Target, numbered from 1 along the chain shown, the hemerythrin-like domain-containing protein from Pseudoalteromonas: MSNLITVYFEADHKRLDSLYLAFKHSFKEGNIKQAKAYFIAYKEGIEKHIVWEESVLFPFFEQQTGMLHGPTRVMTMEHQQVYRLNDAILACLEQQESSAAFELELEELLAGHNHKEENILYPMIDNNSNESQKAKLLLDIASLTNKP

Starting binder, a nanobody numbered in the same sequential way: DVQLVESGGGLVNPGGSLRLSCAASGRTVSSYGMGWFRQAPGKEREFVVAIYRNGNTLDAVSLEGRFTISRDNAKNTVYLQINSLRPEDTAVYYCASTSGEDDGFLIEEDDYAYWGQGTLVTVSS

The predicted pose of the binder on its target:
Amino acid sequence: MSNLITVYFEADHKRLDSLYLAFKHSFKEGNIKQAKAYFIAYKEGIEKHIVWEESVLFPFFEQQTGMLHGPTRVMTMEHQQVYRLNDAILACLEQQESSAAFELELEELLAGHNHKEENILYPMIDNNSNESQKAKLLLDIASLTNKP
Amino acid sequence: DVQLVESGGGLVNPGGSLRLSCAASGRTVSSYGMGWFRQAPGKEREFVVAIYRNGNTLDAVSLEGRFTISRDNAKNTVYLQINSLRPEDTAVYYCASTSGEDDGFLIEEDDYAYWGQGTLVTVSS
């Protein structure tokens, strides 16, 4: 069994982390317009990532394992907090108000969230899928990404 | 009234093996998420291994597969098999059970509602 699901989704987490860090750096440098642009790119990226998980990946896991009240339910609940915090931060940036408290909350949430996905959930999905199923999951996700 | 009673702890040599037991009363072990945690001297309690109600298991990656959870439904008991024991495995080991609504991840203390008293494992140095 390959670790294809883990590798794919970890790589996307790293891409999103880089966008978030670019937001933080630009903001610290006083480049507020650029910081907002990076935050929007991060926000759009992570919210698309969540759609991939909730539309394709998590339903597959639940169907394969029967675990309807386990890890994917927790991740889905945490995703709602990610949406809330993303919206709050963007609103603060648009109103030129401090978003520091929301940023701290989001950073702590994502650290724990990503740790659980990368070290537990994604490996569980890899361990409960064959190579043909992994390929199909990634093709289905690509179909979502290519929608206009 | 849910009770979890751990047993099987003791003094063991490095490289040895040990099986801990968690006898449950007041609930059926196969209907709830069950887990093992440990607390080494001076450290916070940490996740070791869990079994979901559907039988899937999860172990802490840092423990390198040396810890295995199983259950015996006829005896209403959950087991922790510890292999290749090391001095750093010295800890009080706790059995825990979920509240029953959801299993969650089973890696956090807050996932569990009922806890045993613990059993001490000492690995000689």

Every structure and binding outcome described here was computed, not measured, so none of it should be taken as an experimental result.

## Step 1: Asp103 and Gly104

The swaps were Asp103 to Ser and Gly104 to Ile, and together they brought a predicted loss. Both residues sit in the binder's third CDR loop (CDR3), where each had made a backbone-to-backbone hydrogen bond with the target's His69, a loop residue. The model could not place the altered pair with confidence, so their new contacts are unknown. Glycine has no side chain, and the bulk of isoleucine may have been hard to fit this close to the target. The best design so far was still the starting one.

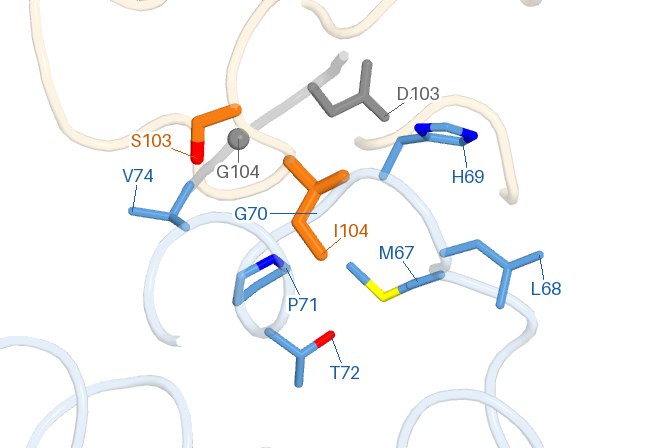
Binder swaps Gly104 to Ile and Asp103 to Ser laid onto the earlier design's pose, with the old side chains gray, the new ones orange and target residues including His69 and Gly70 blue. Dashes in these pictures mark polar contacts in a single prediction; a bond that most other predictions lack is treated as absent in the text.

## Step 2: Asp102 and Ile107

Asp102 to Glu was paired with Ile107 to Pro, for a predicted loss. In the starting design, Asp102 of CDR3 hydrogen-bonded to and packed against the target's His69, and its negative charge formed a salt bridge with the target's Arg73. Ile107, further along the same loop, packed on the target's Ile120. Neither replacement had a reliable modelled position. Glutamate keeps the charge but is longer, which may have upset a fit made for the shorter acid. The two effects cannot be separated, and neither swap was kept.

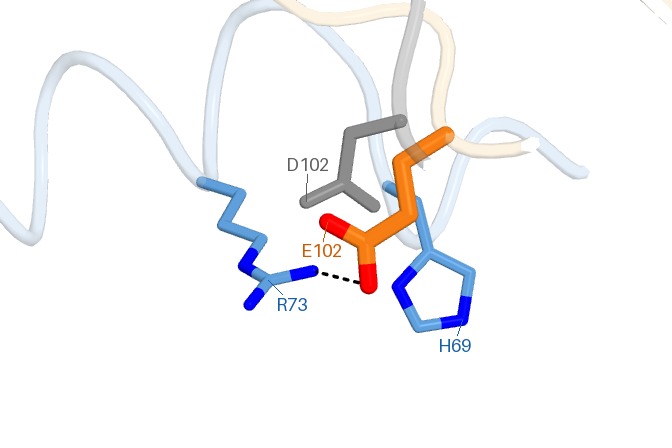
The binder's Asp102 to Glu swap beside the target's His69 and Arg73.

## Step 3: Leu58 and Asp102

Here Leu58 became Ile and Asp102 became Gly: Leu58 to Ile, Asp102 to Gly. The result was a predicted loss. Leu58, in the second CDR loop (CDR2), had packed on the target's Ile120, while Asp102 had held His69 and Arg73. The variant's contacts could not be read with any certainty. Glycine offers no charge for Arg73, a likely part of the loss, whereas isoleucine is as greasy as leucine and a less obvious suspect. The starting design remained the best design so far.

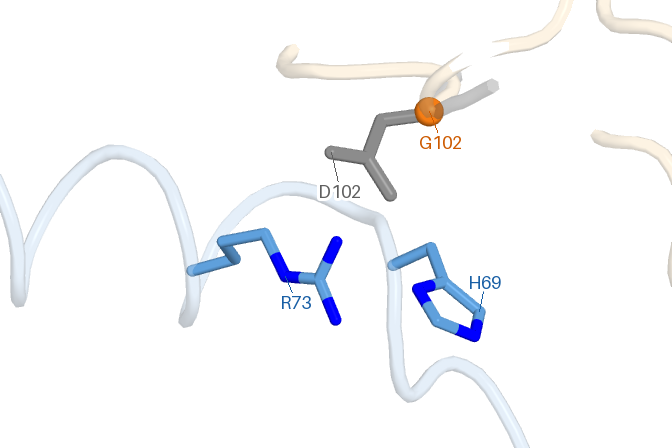
The binder's Asp102 to Gly swap, with the target's His69 and Arg73 drawn.

## Step 4: Asp102 and Phe105

Asp102 to Asn and Phe105 to Lys gave a predicted loss. Phe105, in CDR3, had been the binder's broadest contact, packing on the target's Pro71, Val74, Met75, Lys116, Ile120 and Leu121. Asn102 and Lys105 were both left without a dependable position in the model. The likeliest reason is charge: lysine puts a positive group on a largely greasy patch that already contains the target's positive Lys116. Asparagine also gives up the negative charge that had faced Arg73. Both swaps were dropped.

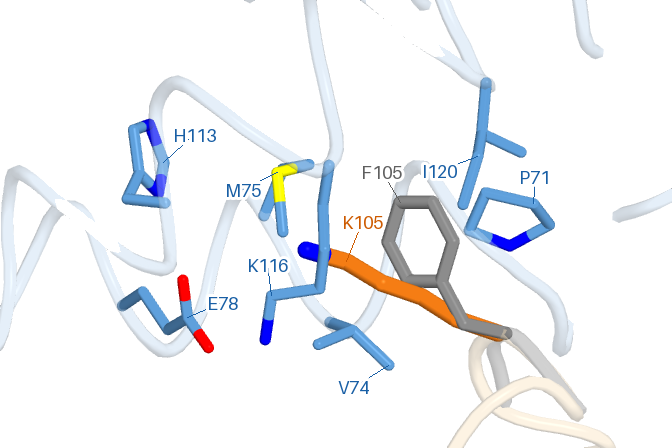
The binder's Phe105 to Lys swap laid onto the earlier design's pose, near the target's Val74, Met75, Lys116 and Ile120.

## Step 5: Asn54, Asn56 and Asp111

Three swaps were made at once, Asn54 to Gln, Asn56 to Val and Asp111 to Glu, with a large predicted gain. In CDR2, the side chain of Asn54 had hydrogen-bonded to the backbone of the target's Thr65 and packed on Met67. Gln54 bonded instead to the backbone of the target's Gly66 and packed on Gly66 and Met67. Asn56 had touched only Met67, but Val56 packed on Thr65, Met67 and Met124. Greasy valine probably suits the two methionines better than polar asparagine did. Residue 111, in CDR3, had no steady contact before or after. All three swaps were carried forward, in a new best design so far.

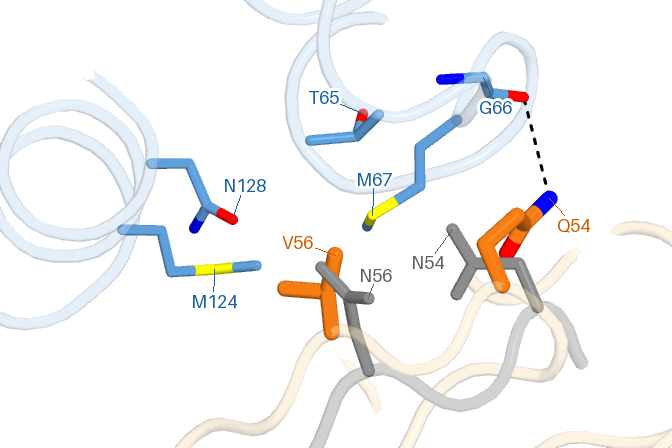
Binder swaps Asn54 to Gln and Asn56 to Val, with the target's Thr65, Gly66, Met67 and Met124 among the residues drawn.

## Step 6: Ser31 and Leu58

Ser31 to Thr, together with Leu58 to Asn, produced a large predicted loss. Ser31, in the first CDR loop (CDR1), had no steady contact with the target, and Leu58 packed on the target's Ile120. The model gave no trustworthy placement for either new residue. Nothing in the earlier contacts accounts for a loss of this size, and the pairing leaves open which swap mattered. The design from step 5 stayed in place.

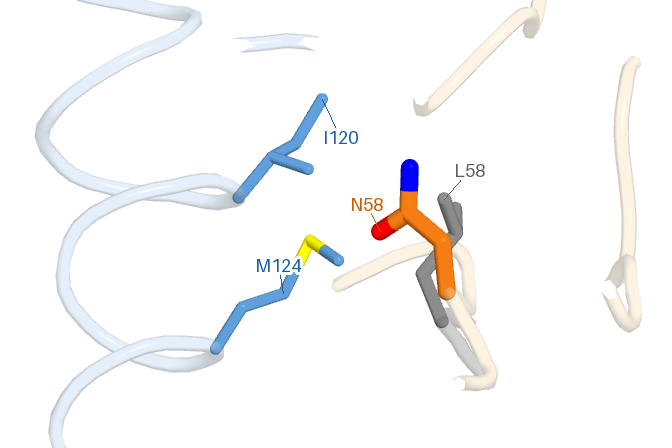
The binder's Leu58 to Asn swap laid onto the earlier design's pose, near the target's Ile120 and Met124.

## Step 7: Tyr52 and Phe105

With Tyr52 to Gln and Phe105 to Trp came a large predicted loss. Tyr52, in CDR2, had packed on the target's Met67, Pro71 and Met124. Phe105 was lying against Pro71, Val74, Met75, Lys116 and Ile120. Where the new side chains would sit remained uncertain. Glutamine is polar and has no ring to lay against proline and methionine, which may have cost binding. Tryptophan is aromatic like phenylalanine but larger, and its own share cannot be told. Tyr52 and Phe105 were retained.

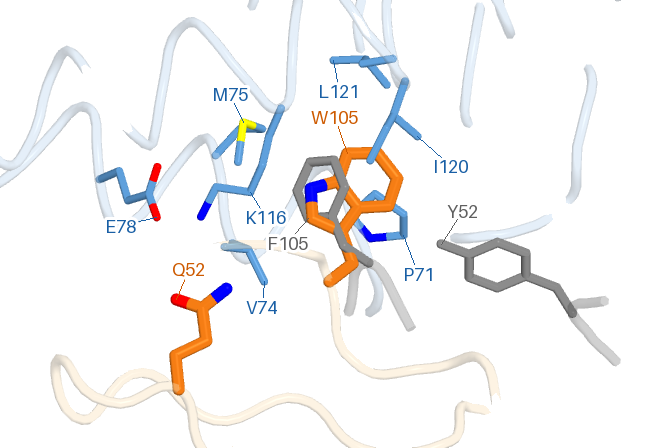
Binder swaps Phe105 to Trp and Tyr52 to Gln, with target residues including Pro71, Val74, Met75 and Ile120.

## Step 8: Asp102 and Phe105

Asp102 to Glu and Phe105 to Leu led to a predicted loss, and this time the new contacts could be read. In the best design so far, Asp102 made only light contact with the target's His69 and Arg73. Glu102 packed on His69 but no longer reached Arg73. Leu105 kept Pro71, Val74 and Lys116, yet lost the target's Met75 and Ile120. Leucine is greasy but smaller than phenylalanine, so it probably covered less of the patch. Neither swap was carried forward.

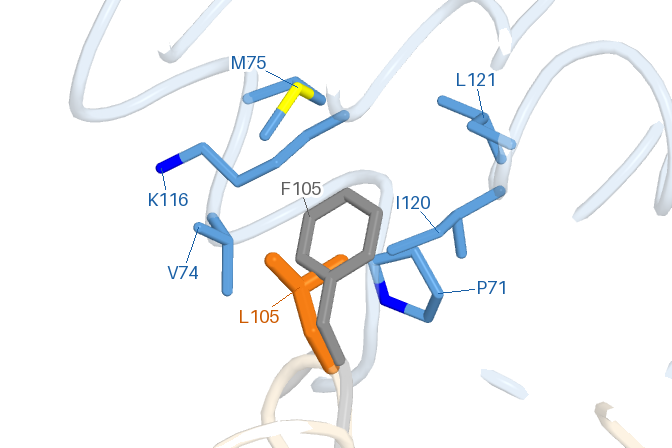
The binder's Phe105 to Leu swap, with the target's Pro71, Val74, Met75, Lys116, Ile120 and Leu121.

## Step 9: Tyr52 and Phe105

Tyr52 to Leu joined Phe105 to Leu, and the outcome was a large predicted loss. Tyr52 had rested on the target's Met67, Pro71 and Met124, with Phe105 covering the neighboring greasy patch. No firm contacts could be assigned to the two leucines. Both swaps preserve greasiness but remove an aromatic ring, so greasiness alone was probably not enough here. The best design so far did not change.

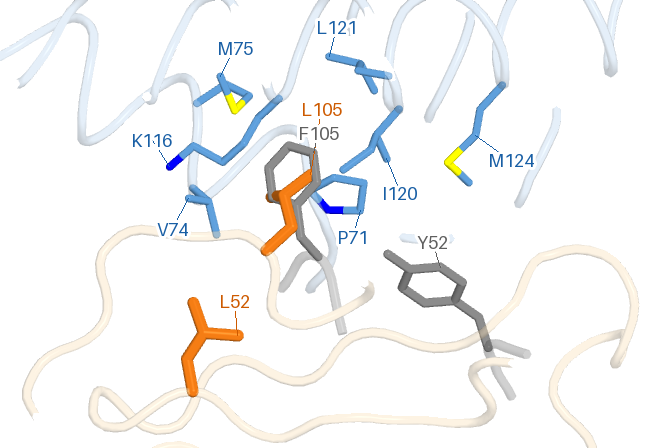
Binder swaps Phe105 to Leu and Tyr52 to Leu, with target residues including Pro71, Met75, Ile120 and Met124.

## Step 10: Ser31, Thr57 and Leu58

This step combined Ser31 to Thr, Thr57 to Ile and Leu58 to Asn, with a large predicted loss. Only Leu58 had a steady contact to give up, its packing on the target's Ile120. Ser31 in CDR1 and Thr57 in CDR2 had none. The modelled position of the trio was too uncertain to interpret. The old contacts do not explain so large an effect, and no single swap can be blamed. All three were set aside.

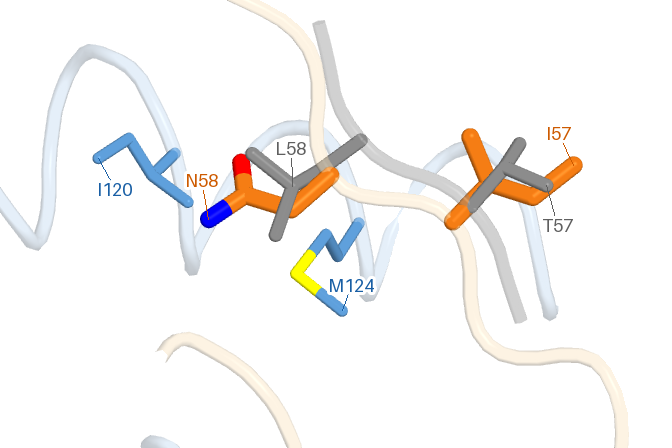
Binder swaps Leu58 to Asn and Thr57 to Ile laid onto the earlier design's pose, with the target's Ile120 and Met124.

## Step 11: Leu58 and Ile107

Leu58 to Asn was now coupled with Ile107 to Thr, giving a predicted gain. Both original residues had packed on the target's Ile120. Asn58 packed on Met124 instead, and Thr107 kept only a slight touch on Ile120. Two greasy contacts were thus weakened or lost while the prediction improved, which the contacts do not explain. Nor can the gain be assigned to one swap. Asn58 and Thr107 were both carried forward, setting a new best design so far.

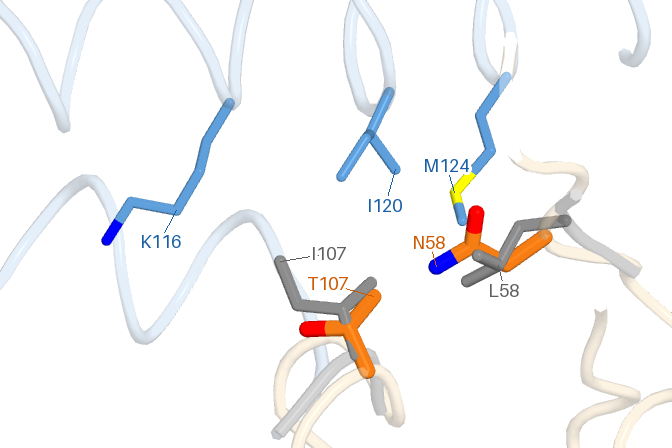
Binder swaps Leu58 to Asn and Ile107 to Thr, with the target's Lys116, Ile120 and Met124.

## Step 12: Val29, Gln54 and Gly104

Val29 to Ile, Gln54 to Asn and Gly104 to Trp together caused a large predicted loss. Val29, in CDR1, had no steady contact. Gln54 had hydrogen-bonded to the backbone of the target's Gly66 and packed on Gly66 and Met67, while Gly104 shared a backbone-to-backbone hydrogen bond with His69. None of the replacements could be located confidently. Tryptophan is very large, and a crowded fit where glycine had been is a plausible cause. The design from step 11 was retained.

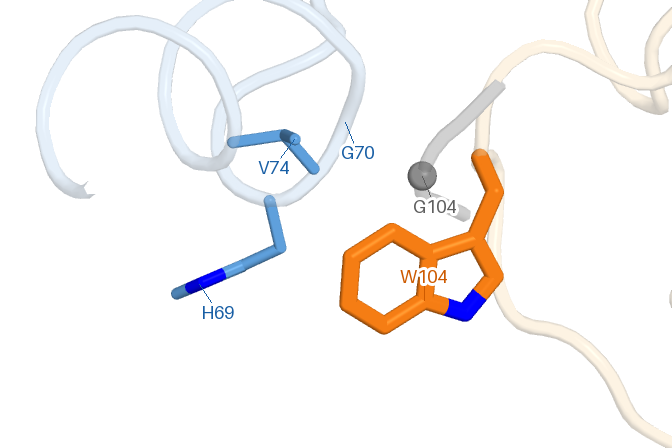
The binder's Gly104 to Trp swap, with the target's His69, Gly70 and Val74.

## Step 13: Tyr52 and Phe105

Tyr52 to Arg and Phe105 to Ile resulted in a large predicted loss. The tyrosine had packed on the target's Met67, Pro71 and Met124, and the phenylalanine on Pro71, Val74, Met75, Lys116 and Ile120. The variant's own contacts stayed unclear. Arginine brings a positive charge to a mainly greasy surface, a probable handicap, while isoleucine is greasy but lacks a ring. Both aromatic residues stayed.

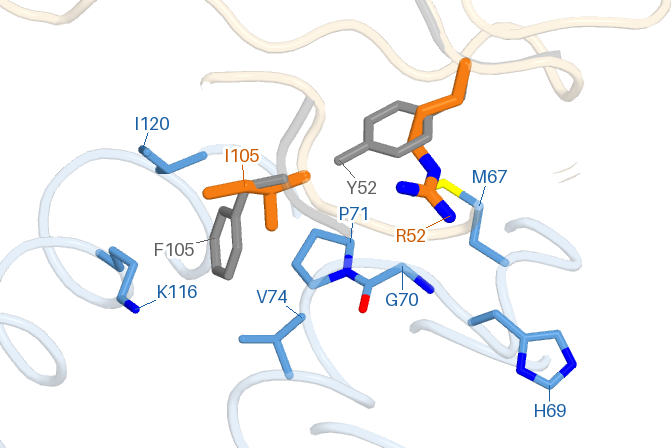
Binder swaps Phe105 to Ile and Tyr52 to Arg laid onto the earlier design's pose, with target residues including Met67, Pro71, Val74 and Ile120.

## Step 14: Val56 and Asn58

Val56 to Gly and Asn58 to Asp brought a large predicted loss. Val56, gained in step 5, had packed on the target's Thr65, Met67 and Met124, and Asn58, gained in step 11, on Met124. The new arrangement was not resolved with confidence. Glycine has no side chain to cover the methionines, which probably hurt, though the added charge of aspartate may also have contributed. Val56 and Asn58 were kept.

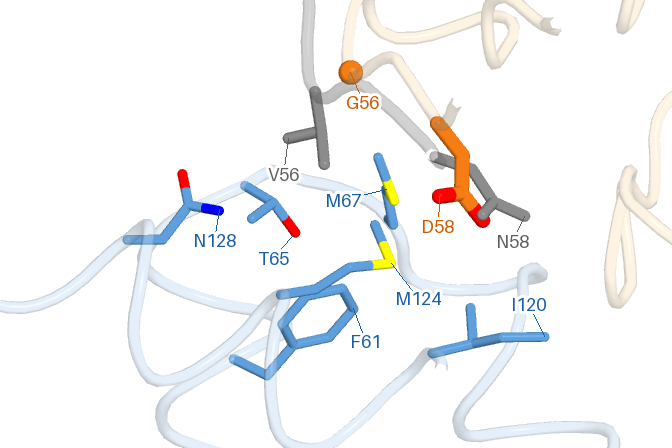
Binder swaps Val56 to Gly and Asn58 to Asp, with target residues including Thr65, Met67, Ile120 and Met124.

## Step 15: Gly33 and Thr57

Gly33 to Ser and Thr57 to Ile yielded a predicted gain. Residue 33, in CDR1, had no steady contact in either form, and residue 57 only grazed the target's Met124 before and after. Elsewhere, Asp102 now packed on His69, but Gln54 lost its hydrogen bond to the backbone of Gly66 and its packing there, and Gly104 lost its backbone bond with His69. On balance these changes do not explain the gain. Ser33 and Ile57 were carried forward in a new best design so far.

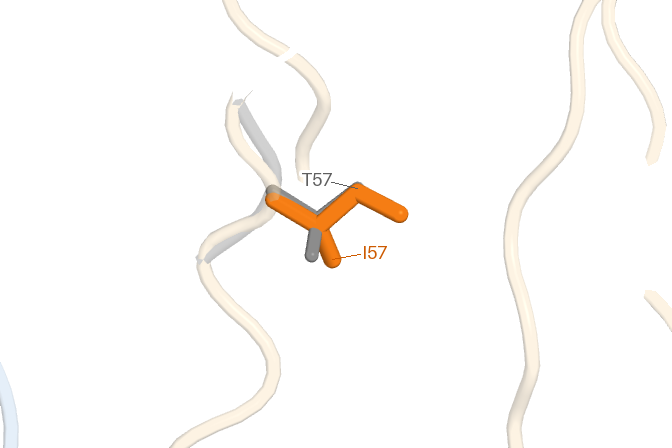
The binder's Thr57 to Ile swap, with no target residue close enough to be drawn.

## Step 16: Tyr52 and Phe105

Tyr52 to Pro and Phe105 to Met ended in a large predicted loss. Tyr52 had still packed on the target's Met67, Pro71 and Met124, and Phe105 on Pro71, Val74, Met75, Lys116, Ile120 and Leu121. The model left the new pair's contacts unsettled. Neither proline nor methionine has an aromatic ring, and that shared lack may underlie the loss. The design from step 15 was not displaced.

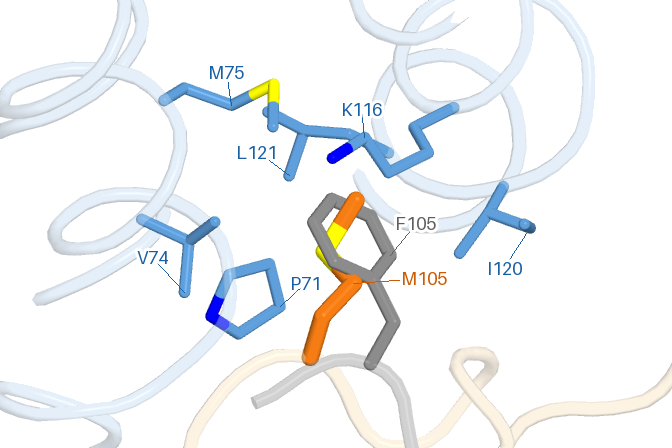
The binder's Phe105 to Met swap, with the target's Pro71, Val74, Met75, Lys116, Ile120 and Leu121.

## The final design

The overall best was the design from step 15, a large predicted gain over the start. It carries Ser33, Gln54, Val56, Ile57, Asn58, Thr107 and Glu111: DVQLVESGGGLVNPGGSLRLSCAASGRTVSSYSMGWFRQAPGKEREFVVAIYRQGVINDAVSLEGRFTISRDNAKNTVYLQINSLRPEDTAVYYCASTSGEDDGFLTEEDEYAYWGQGTLVTVSS

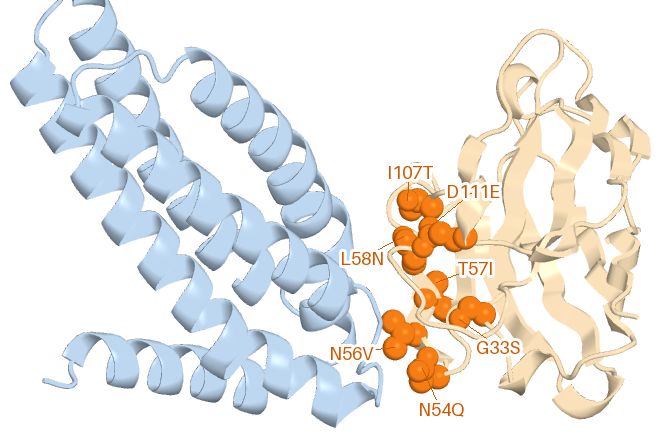
The whole final complex, with the target pale blue, the binder pale orange and the side chains that differ from the start shown as orange spheres.

## What this target wants from a binder

The predictions favor a greasy, aromatic core. Phe105 covers the target's Pro71, Val74, Met75, Lys116, Ile120 and Leu121, and Tyr52 covers Met67, Pro71 and Met124. Every replacement tried at either position came with a predicted loss, including greasy ones and, at 105, the larger tryptophan. Each was tested alongside another swap, so the individual costs remain unknown.

Beside that core, a compact negative side chain is favored at 102, where aspartate can meet the target's His69 and Arg73. Glutamate, glycine and asparagine all appeared in losing combinations. Small residues look prudent at 103 and 104, next to His69. Bulky side chains at 104 are best avoided, though that too was seen only in combinations.

At 56, valine is favored for packing on Thr65, Met67 and Met124, and glycine looks poor. Gln54 belongs to the best design, but its hydrogen bond to the target's backbone did not persist, so that bond seems dispensable.

Position 58 calls for caution: asparagine appeared in both losing and winning combinations, so its value may depend on its partners. The gains that included Ser33, Ile57 and Thr107 are not explained by contacts, and are better treated as leads to test singly than as rules.